A nanobody against a Vibrionaceae 8-oxo-dGTP diphosphatase

We start with a nanobody of 113 residues, whose CDR2 and CDR3 sit against a patch of strands and loops on an 8-oxo-dGTP diphosphatase from Vibrionaceae. Every structure and binding effect here is computed, and nothing has been measured.

The target: MTIAKPHVIVVAGVIEKQGYYFIAQRFDDASQGGLWEFPGGKVEQGETPIQALERELSEELSITTTTGMWLADSVFDYGDKVVELKGYLSHWRQGDIMLNSHQKIAWVSLRQLADYQFCAADYPIIAALQQYIASRDSDIS

The starting binder: EVQLVESGGGVVQPGGSLRLSCVASRIDVSTDVIAWYRQTPGNQRDWLATIFNVGITDYADSVKGRFTVSRDNAKNTVYLQMNSLRPEDTALYYCRDVNGNYWGQGTLVTVSS

Predicted structure:
Amino acid sequence: MTIAKPHVIVVAGVIEKQGYYFIAQRFDDASQGGLWEFPGGKVEQGETPIQALERELSEELSITTTTGMWLADSVFDYGDKVVELKGYLSHWRQGDIMLNSHQKIAWVSLRQLADYQFCAADYPIIAALQQYIASRDSDIS
Amino acid sequence: EVQLVESGGGVVQPGGSLRLSCVASRIDVSTDVIAWYRQTPGNQRDWLATIFNVGITDYADSVKGRFTVSRDNAKNTVYLQMNSLRPEDTALYYCRDVNGNYWGQGTLVTVSS
Repeated sequence: MTIAKPHVIVVAGVIEKQGYYFIAQRFDDASQGGLWEFPGGKVEQGETPIQALERELSEELSITTTTGMWLADSVFDYGDKVVELKGYLSHWRQGDIMLNSHQKIAWVSLRQLADYQFCAADYPIIAALQQYIASRDSDIS
Repeated sequence: EVQLVESGGGVVQPGGSLRLSCVASRIDVSTDVIAWYRQTPGNQRDWLATIFNVGITDYADSVKGRFTVSRDNAKNTVYLQMNSLRPEDTALYYCRDVNGNYWGQGTLVTVSS
């Protein structure tokens, strides 16, 4: 008899300002400590992914956001559980960033993403973002 | 220990200009997000302007066009140039390193005829 692994739904927000993207570094003593991520968190019972993302960004960063386009899902098996990370574009509307859940932040270009070590689940979101921007710029030209 | 030291405050007439400085130690202003705030007695701190690590800037509507944030990486310093000052700009002005949530002790600006 196989015991089914827990599956956890997690959301992440890719916040953009003037062609730069917000990333945050997890505390060294946290799970995946010291790695960078797009901020977000678990979807709680009774929430949609969009509700969860806007709540998590408010809790973690003290800002109000609205959620844009879905970018990608990233499924990663940590051994004891499977995480499905749902990545969305996110739009900063109001508030001052406070680091309530992270040790560092940075705003980076697409090229500069390669200078950072991310949580494994975030890399498909990075790839989707790069594909989206390349497609958008081709349509504009 | 991280320190942010504001200076350049003073008394100025309406319509005048001041340049505030925020000198940082033990952090690198070129890699951090630095912001300016002001506070009047009995009120919350108001955000004014931000210079992002990548050099882009953002401003509150109340100061856009009058205030300019800039940075000198060689001096590890962020500036707030304040032009066309008004009596309502009278406040204690703070800089903040957003990455570490470090605050300076503030510099007082008084705009009065």

Numbering runs sequentially along each chain, without an antibody scheme. In CDR2, F52, V54 and I56 together cover target K17, Q18, Y20, W92 and W107, while D58 forms a salt bridge with that lysine. Binder N53, R96 and N99 hydrogen-bond to the target backbone at W107, I97 and I105, respectively. Each mutant is made from, and compared with, the best design so far, which we call the template.

We begin with N99W, which is expected to hurt badly. The CDR3 asparagine lies against target I105 and bonds to its backbone. With tryptophan, the binder cannot be placed reliably, perhaps because the bulky ring cannot fit where the small amide does.

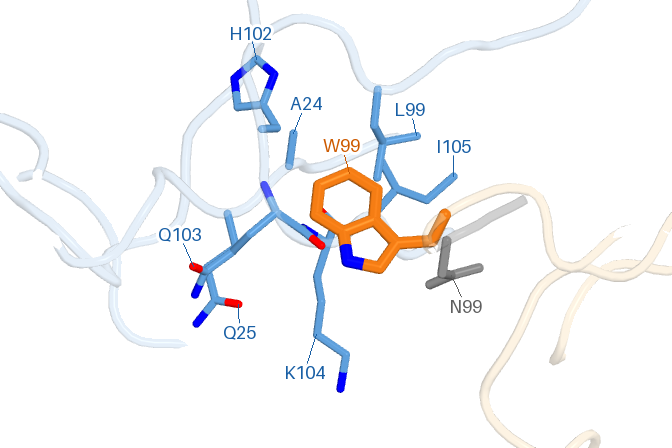
N99W overlaid on the template's pose near target K104 and I105, with the old side chain gray, the new one orange and target residues blue. Throughout, dashed lines are the polar contacts of just the one model drawn; the text goes by what most predictions agree on, which may be fewer bonds.

The mutant D28T/F52Y/D58W is expected to help. W58 trades the salt bridge for contact with target K17, W92 and R93, plus a hydrogen bond to the backbone of G95. Y52 keeps target W92 and W107 but leaves K17, and position 28 in CDR1 makes no lasting contact either way. The binder shifts, so that framework W47 replaces Y37 against target D96 and hydrogen-bonds to it, while binder R96 loses its bond. The broad tryptophan at 58 may cover more surface, but this mutant cannot apportion credit. All three substitutions enter the template.

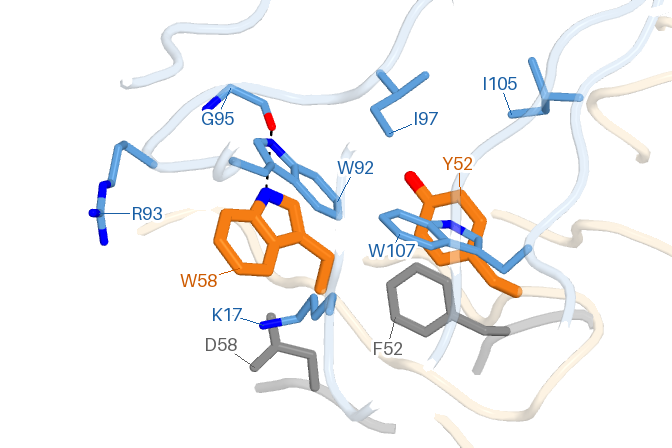
F52Y and D58W with target K17, W92, R93, G95 and W107.

Next, Y52K/N53Y/V54I is expected to hurt greatly. All three original CDR2 residues touch target W107, and the mutant has no dependable placement. Exchanging a ring for a charge while enlarging both neighbours probably spoils that fit.

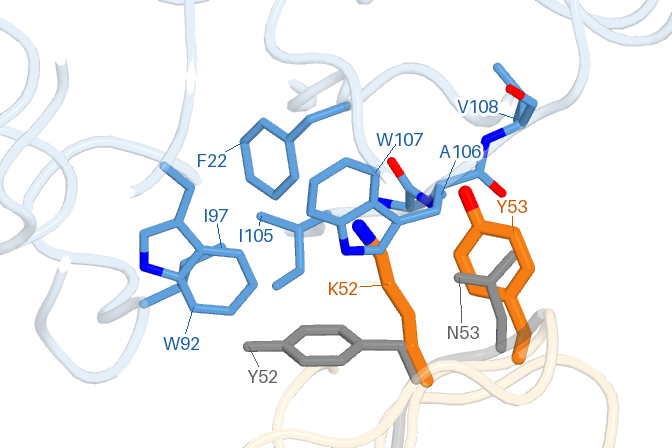
Y52K and N53Y overlaid on the template's pose near target W92, A106 and W107.

G55D, also in CDR2, is expected to help. Glycine has no steady partner, and aspartate only grazes target Q18, so the contacts do little to explain the gain. We carry D55 forward.

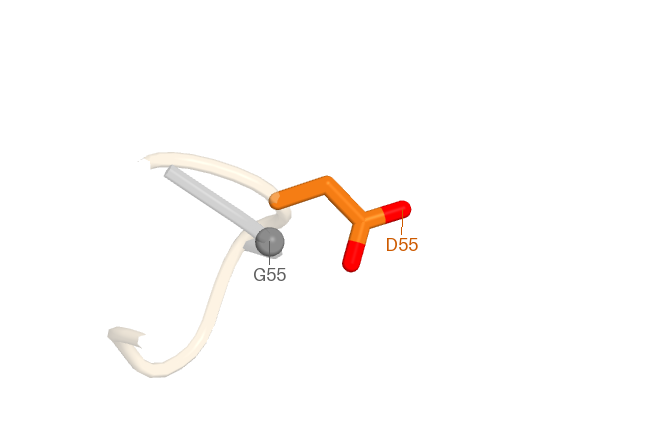
G55D, with no target residue close enough to be drawn.

Together, V33I/Y52L/D55Y are expected to hurt severely. Position 33 in CDR1 stays against target I105, but L52 keeps only W107 of the tyrosine's target partners, losing W92 and I97. Y55 no longer brushes target Q18. The binder shifts, and its N53 and V54 stop resting against target W107. Poorer coverage of the aromatic patch is a plausible cause.

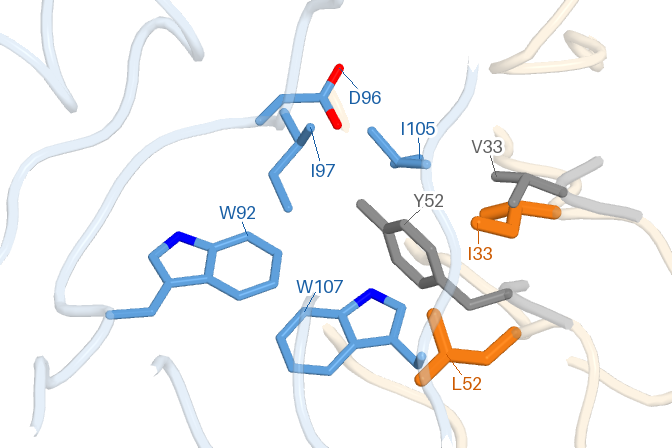
Y52L and V33I with target W92, I97, I105 and W107.

T50N is expected to hurt a great deal. The CDR2 threonine just reaches target D96, whereas asparagine hydrogen-bonds to it. Meanwhile, binder Y52 loses target I97. The new bond may not repay the cost of stripping water from polar groups and disturbing the neighbouring ring.

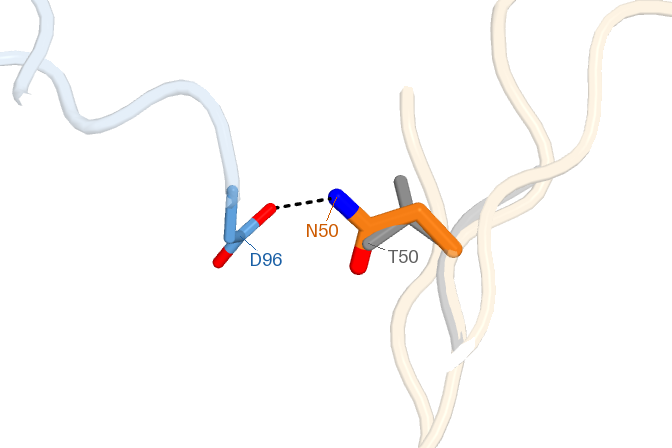
T50N beside target D96.

With V54G, we have a substitution expected to hurt sharply. Valine nestles against target Y20 and W107, while glycine retains only a faint touch on Y20. Binder N53 also loses target A106, although T50 gains a hydrogen bond to target D96. Those aromatic rings appear to need a nonpolar side chain against them.

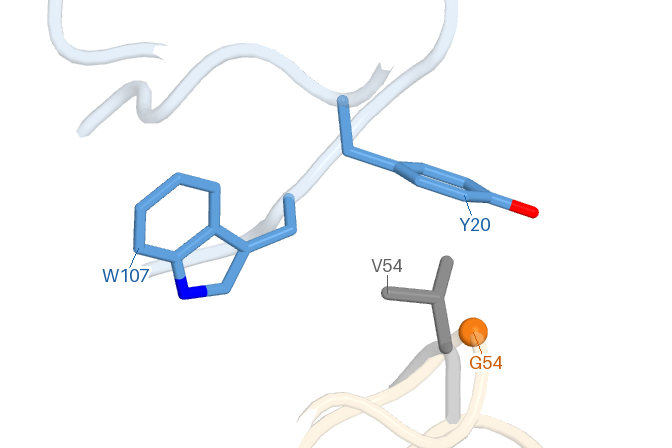
V54G with target Y20 and W107.

Restoring the starting aspartate through W58D is expected to hurt. It keeps contact with target W92 but gives up K17, R93 and the bond to G95, and the original salt bridge does not return. Binder Y52 also exchanges target W92 for I105. This isolates the value of W58 in the present template, probably its broad face and its ability to donate a hydrogen bond.

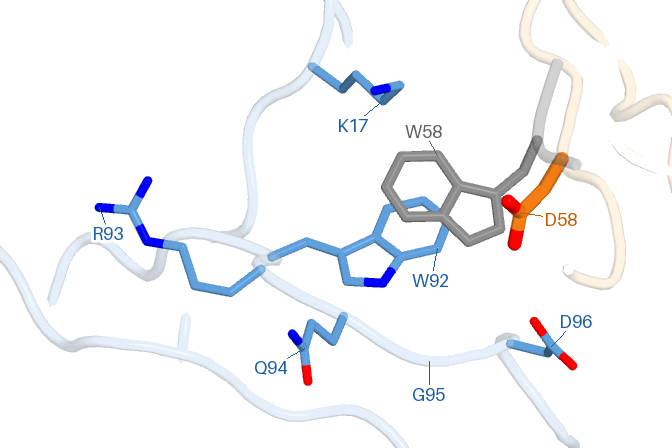
W58D with target K17, W92, R93 and G95.

Another reversion, Y52F, is expected to hurt as well. Phenylalanine meets the same target residues, W92, I97 and W107. Elsewhere, binder N53 stops leaning on target W107, and binder Y37 gains a hydrogen bond to target D96. The hydroxyl seems to matter, but the ring's contacts do not show why.

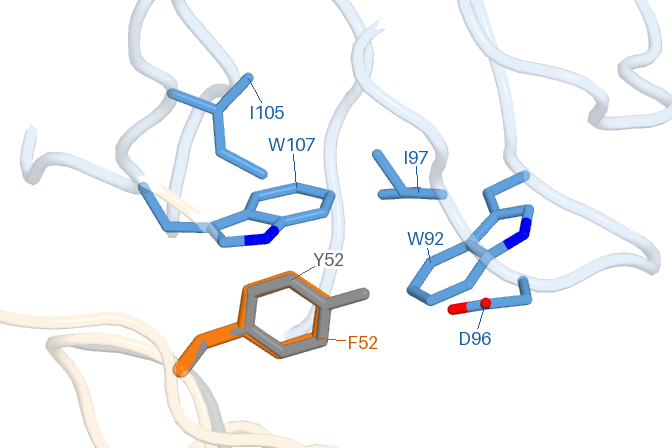
Y52F with target W92, D96, I97 and W107.

Back in CDR3, N99G is expected to hurt heavily. Asparagine rests against target K104 and bonds to the backbone of I105, and without it no convincing complex emerges. Since both glycine and tryptophan fare poorly, loss of the amide is a likelier explanation than crowding alone.

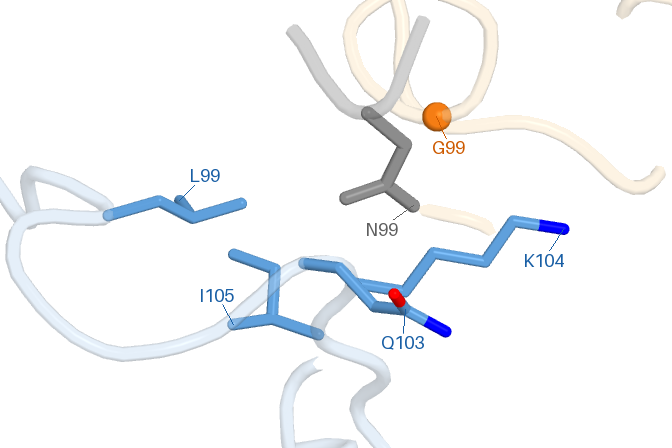
N99G with target L99, Q103, K104 and I105.

The combination Y52F/I56L/N99Q is expected to hurt badly. F52 keeps the tyrosine's partners, and L56 swaps target Y20 for Q18. Q99 preserves the K104 contact and the bond to I105 on the target, and also reaches L99. Y52F is already costly alone, and the altered branching at 56 or longer amide at 99 may add to that.

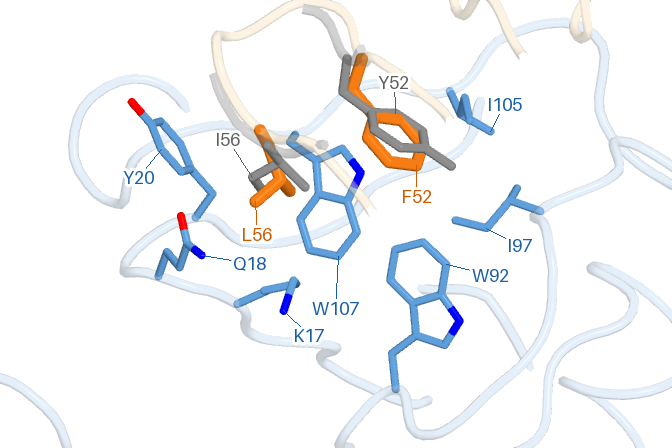
Y52F and I56L with target K17, Q18, Y20, W92 and W107.

T50E/Y52N/W58S is expected to hurt greatly, and leaves the binder's position uncertain. Small polar groups replace both rings that meet target W92, and a negative charge arrives near target D96. Lost packing and repulsion could each contribute.

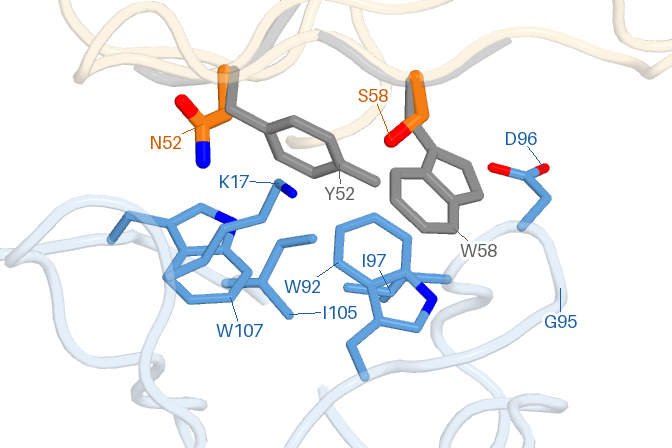
W58S and Y52N overlaid on the template's pose near target K17, W92 and W107.

Now take N53G, which is expected to hurt severely. Asparagine touches target A106 and W107 and bonds to the latter's backbone. Glycine keeps none of this, and binder Y52 loses target I97, suggesting that the amide helps hold CDR2 along the strand.

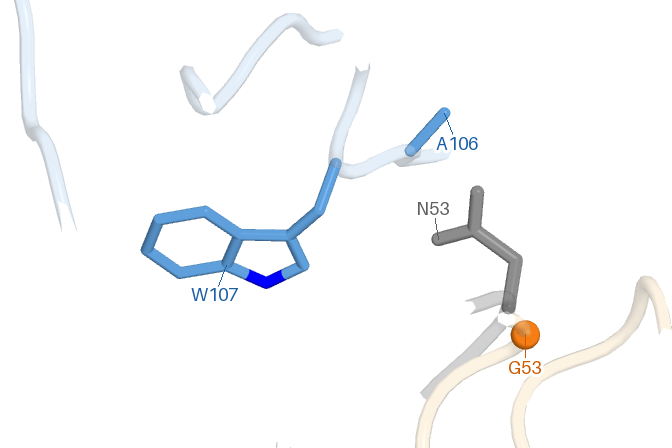
N53G with target A106 and W107.

At the same position, N53V is also expected to hurt a great deal. Valine supplies bulk, but its side chain cannot hydrogen-bond to target W107, and no reliable binding arrangement is found. Together with glycine, this points to a need for the polar group.

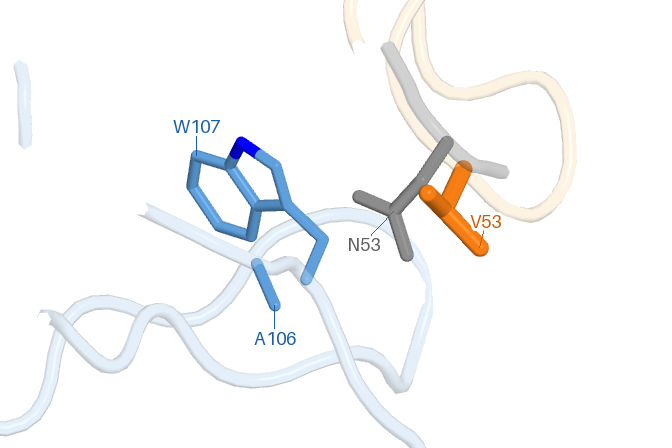
N53V with target A106 and W107.

On its own, V33I is expected to help. Both residues lie against target I105, and the extra carbon may fill the space better, even though binder N53 gives up its packing against target W107 while keeping the backbone bond. The cost of V33I/Y52L/D55Y therefore probably comes from the other substitutions or their combination. I33 joins the template.

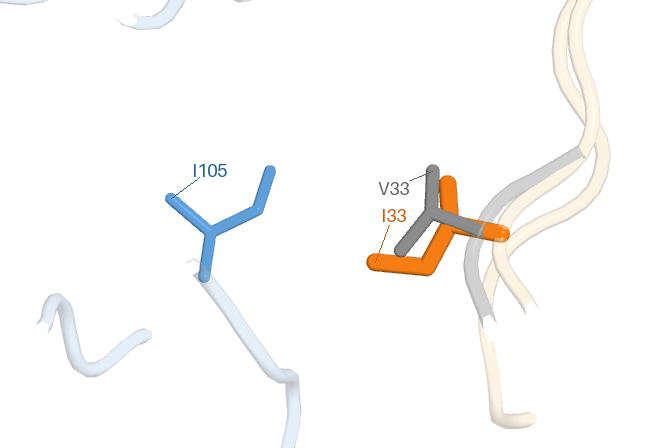
V33I beside target I105.

The mutant N53E/W58Y/V98L is expected to hurt sharply. It replaces the residues that bond to the target backbone at W107 and G95, and enlarges a CDR3 valine that only skims target L99. The complex is too uncertain to read new contacts, though disruption of those bonds is a reasonable guess.

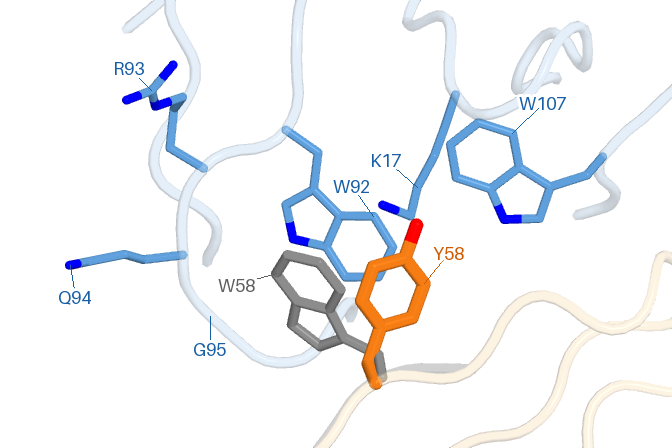
W58Y overlaid on the template's pose near target K17, W92, R93 and G95.

Combining Y52R/V54A/N99F is expected to hurt heavily, and the binder finds no settled position. A charge replaces the ring beside target W92, less side chain faces target Y20, and the amide bonding to target I105 disappears. We cannot separate these effects.

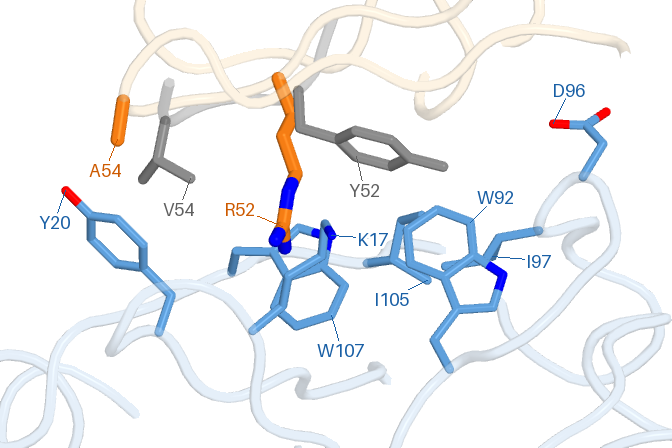
Y52R and V54A overlaid on the template's pose near target Y20, W92 and W107.

As for I33F/T50W/W58K, it is expected to hurt badly and yields no trustworthy pose. Large rings may crowd target I105 and D96, while lysine removes the tryptophan's broad face and brings positive charge near target K17 and R93.

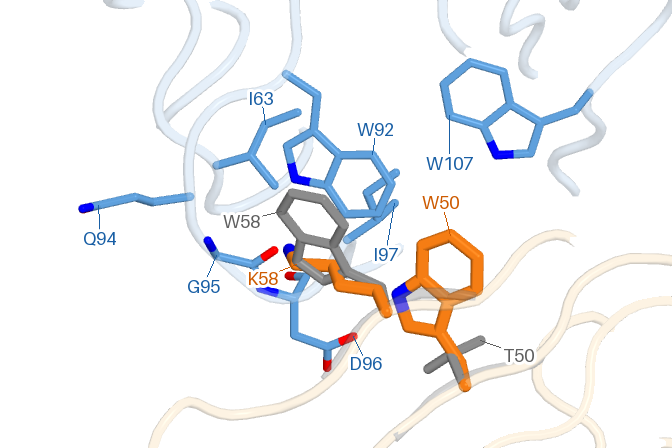
W58K and T50W overlaid on the template's pose near target W92, G95 and D96.

The best design overall carries D28T/V33I/F52Y/G55D/D58W, which together are expected to help greatly relative to the start. Its interface is confidently predicted, and in this model the backbone of binder D55 hydrogen-bonds to target Q18.

The final binder: EVQLVESGGGVVQPGGSLRLSCVASRITVSTDIIAWYRQTPGNQRDWLATIYNVDITWYADSVKGRFTVSRDNAKNTVYLQMNSLRPEDTALYYCRDVNGNYWGQGTLVTVSS

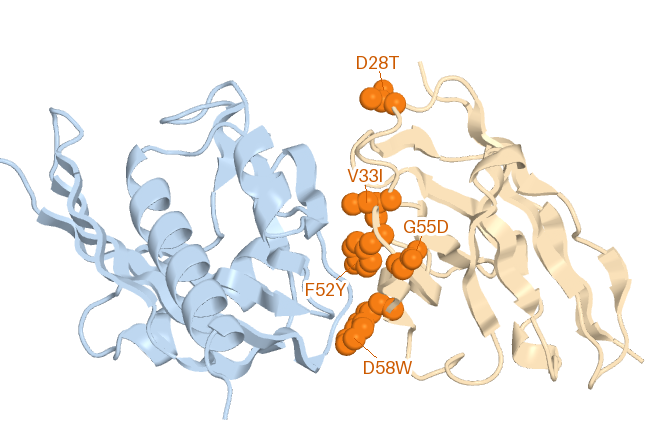
The whole final complex, with the target pale blue, the binder pale orange and side chains that differ from the start as orange spheres.

So what does this target want from a binder? The predictions favor an aromatic and nonpolar CDR2 surface: tyrosine at 52 against target W92, I97 and W107, tryptophan at 58 across target K17, W92 and R93, and valine at 54 against target Y20 and W107. Isoleucine at 56 extends that surface, though it is never tested alone. They also favor asparagines at 53 and 99, bonding to the target backbone at W107 and I105, along with isoleucine at 33 and, for less obvious reasons, aspartate at 55.

They disfavor replacing either asparagine, cutting contact residues back to glycine, or exchanging the rings at 52 and 58 for smaller or charged groups. Threonine remains the preferred residue among those tried at 50, where an added hydrogen bond comes with much poorer predicted binding.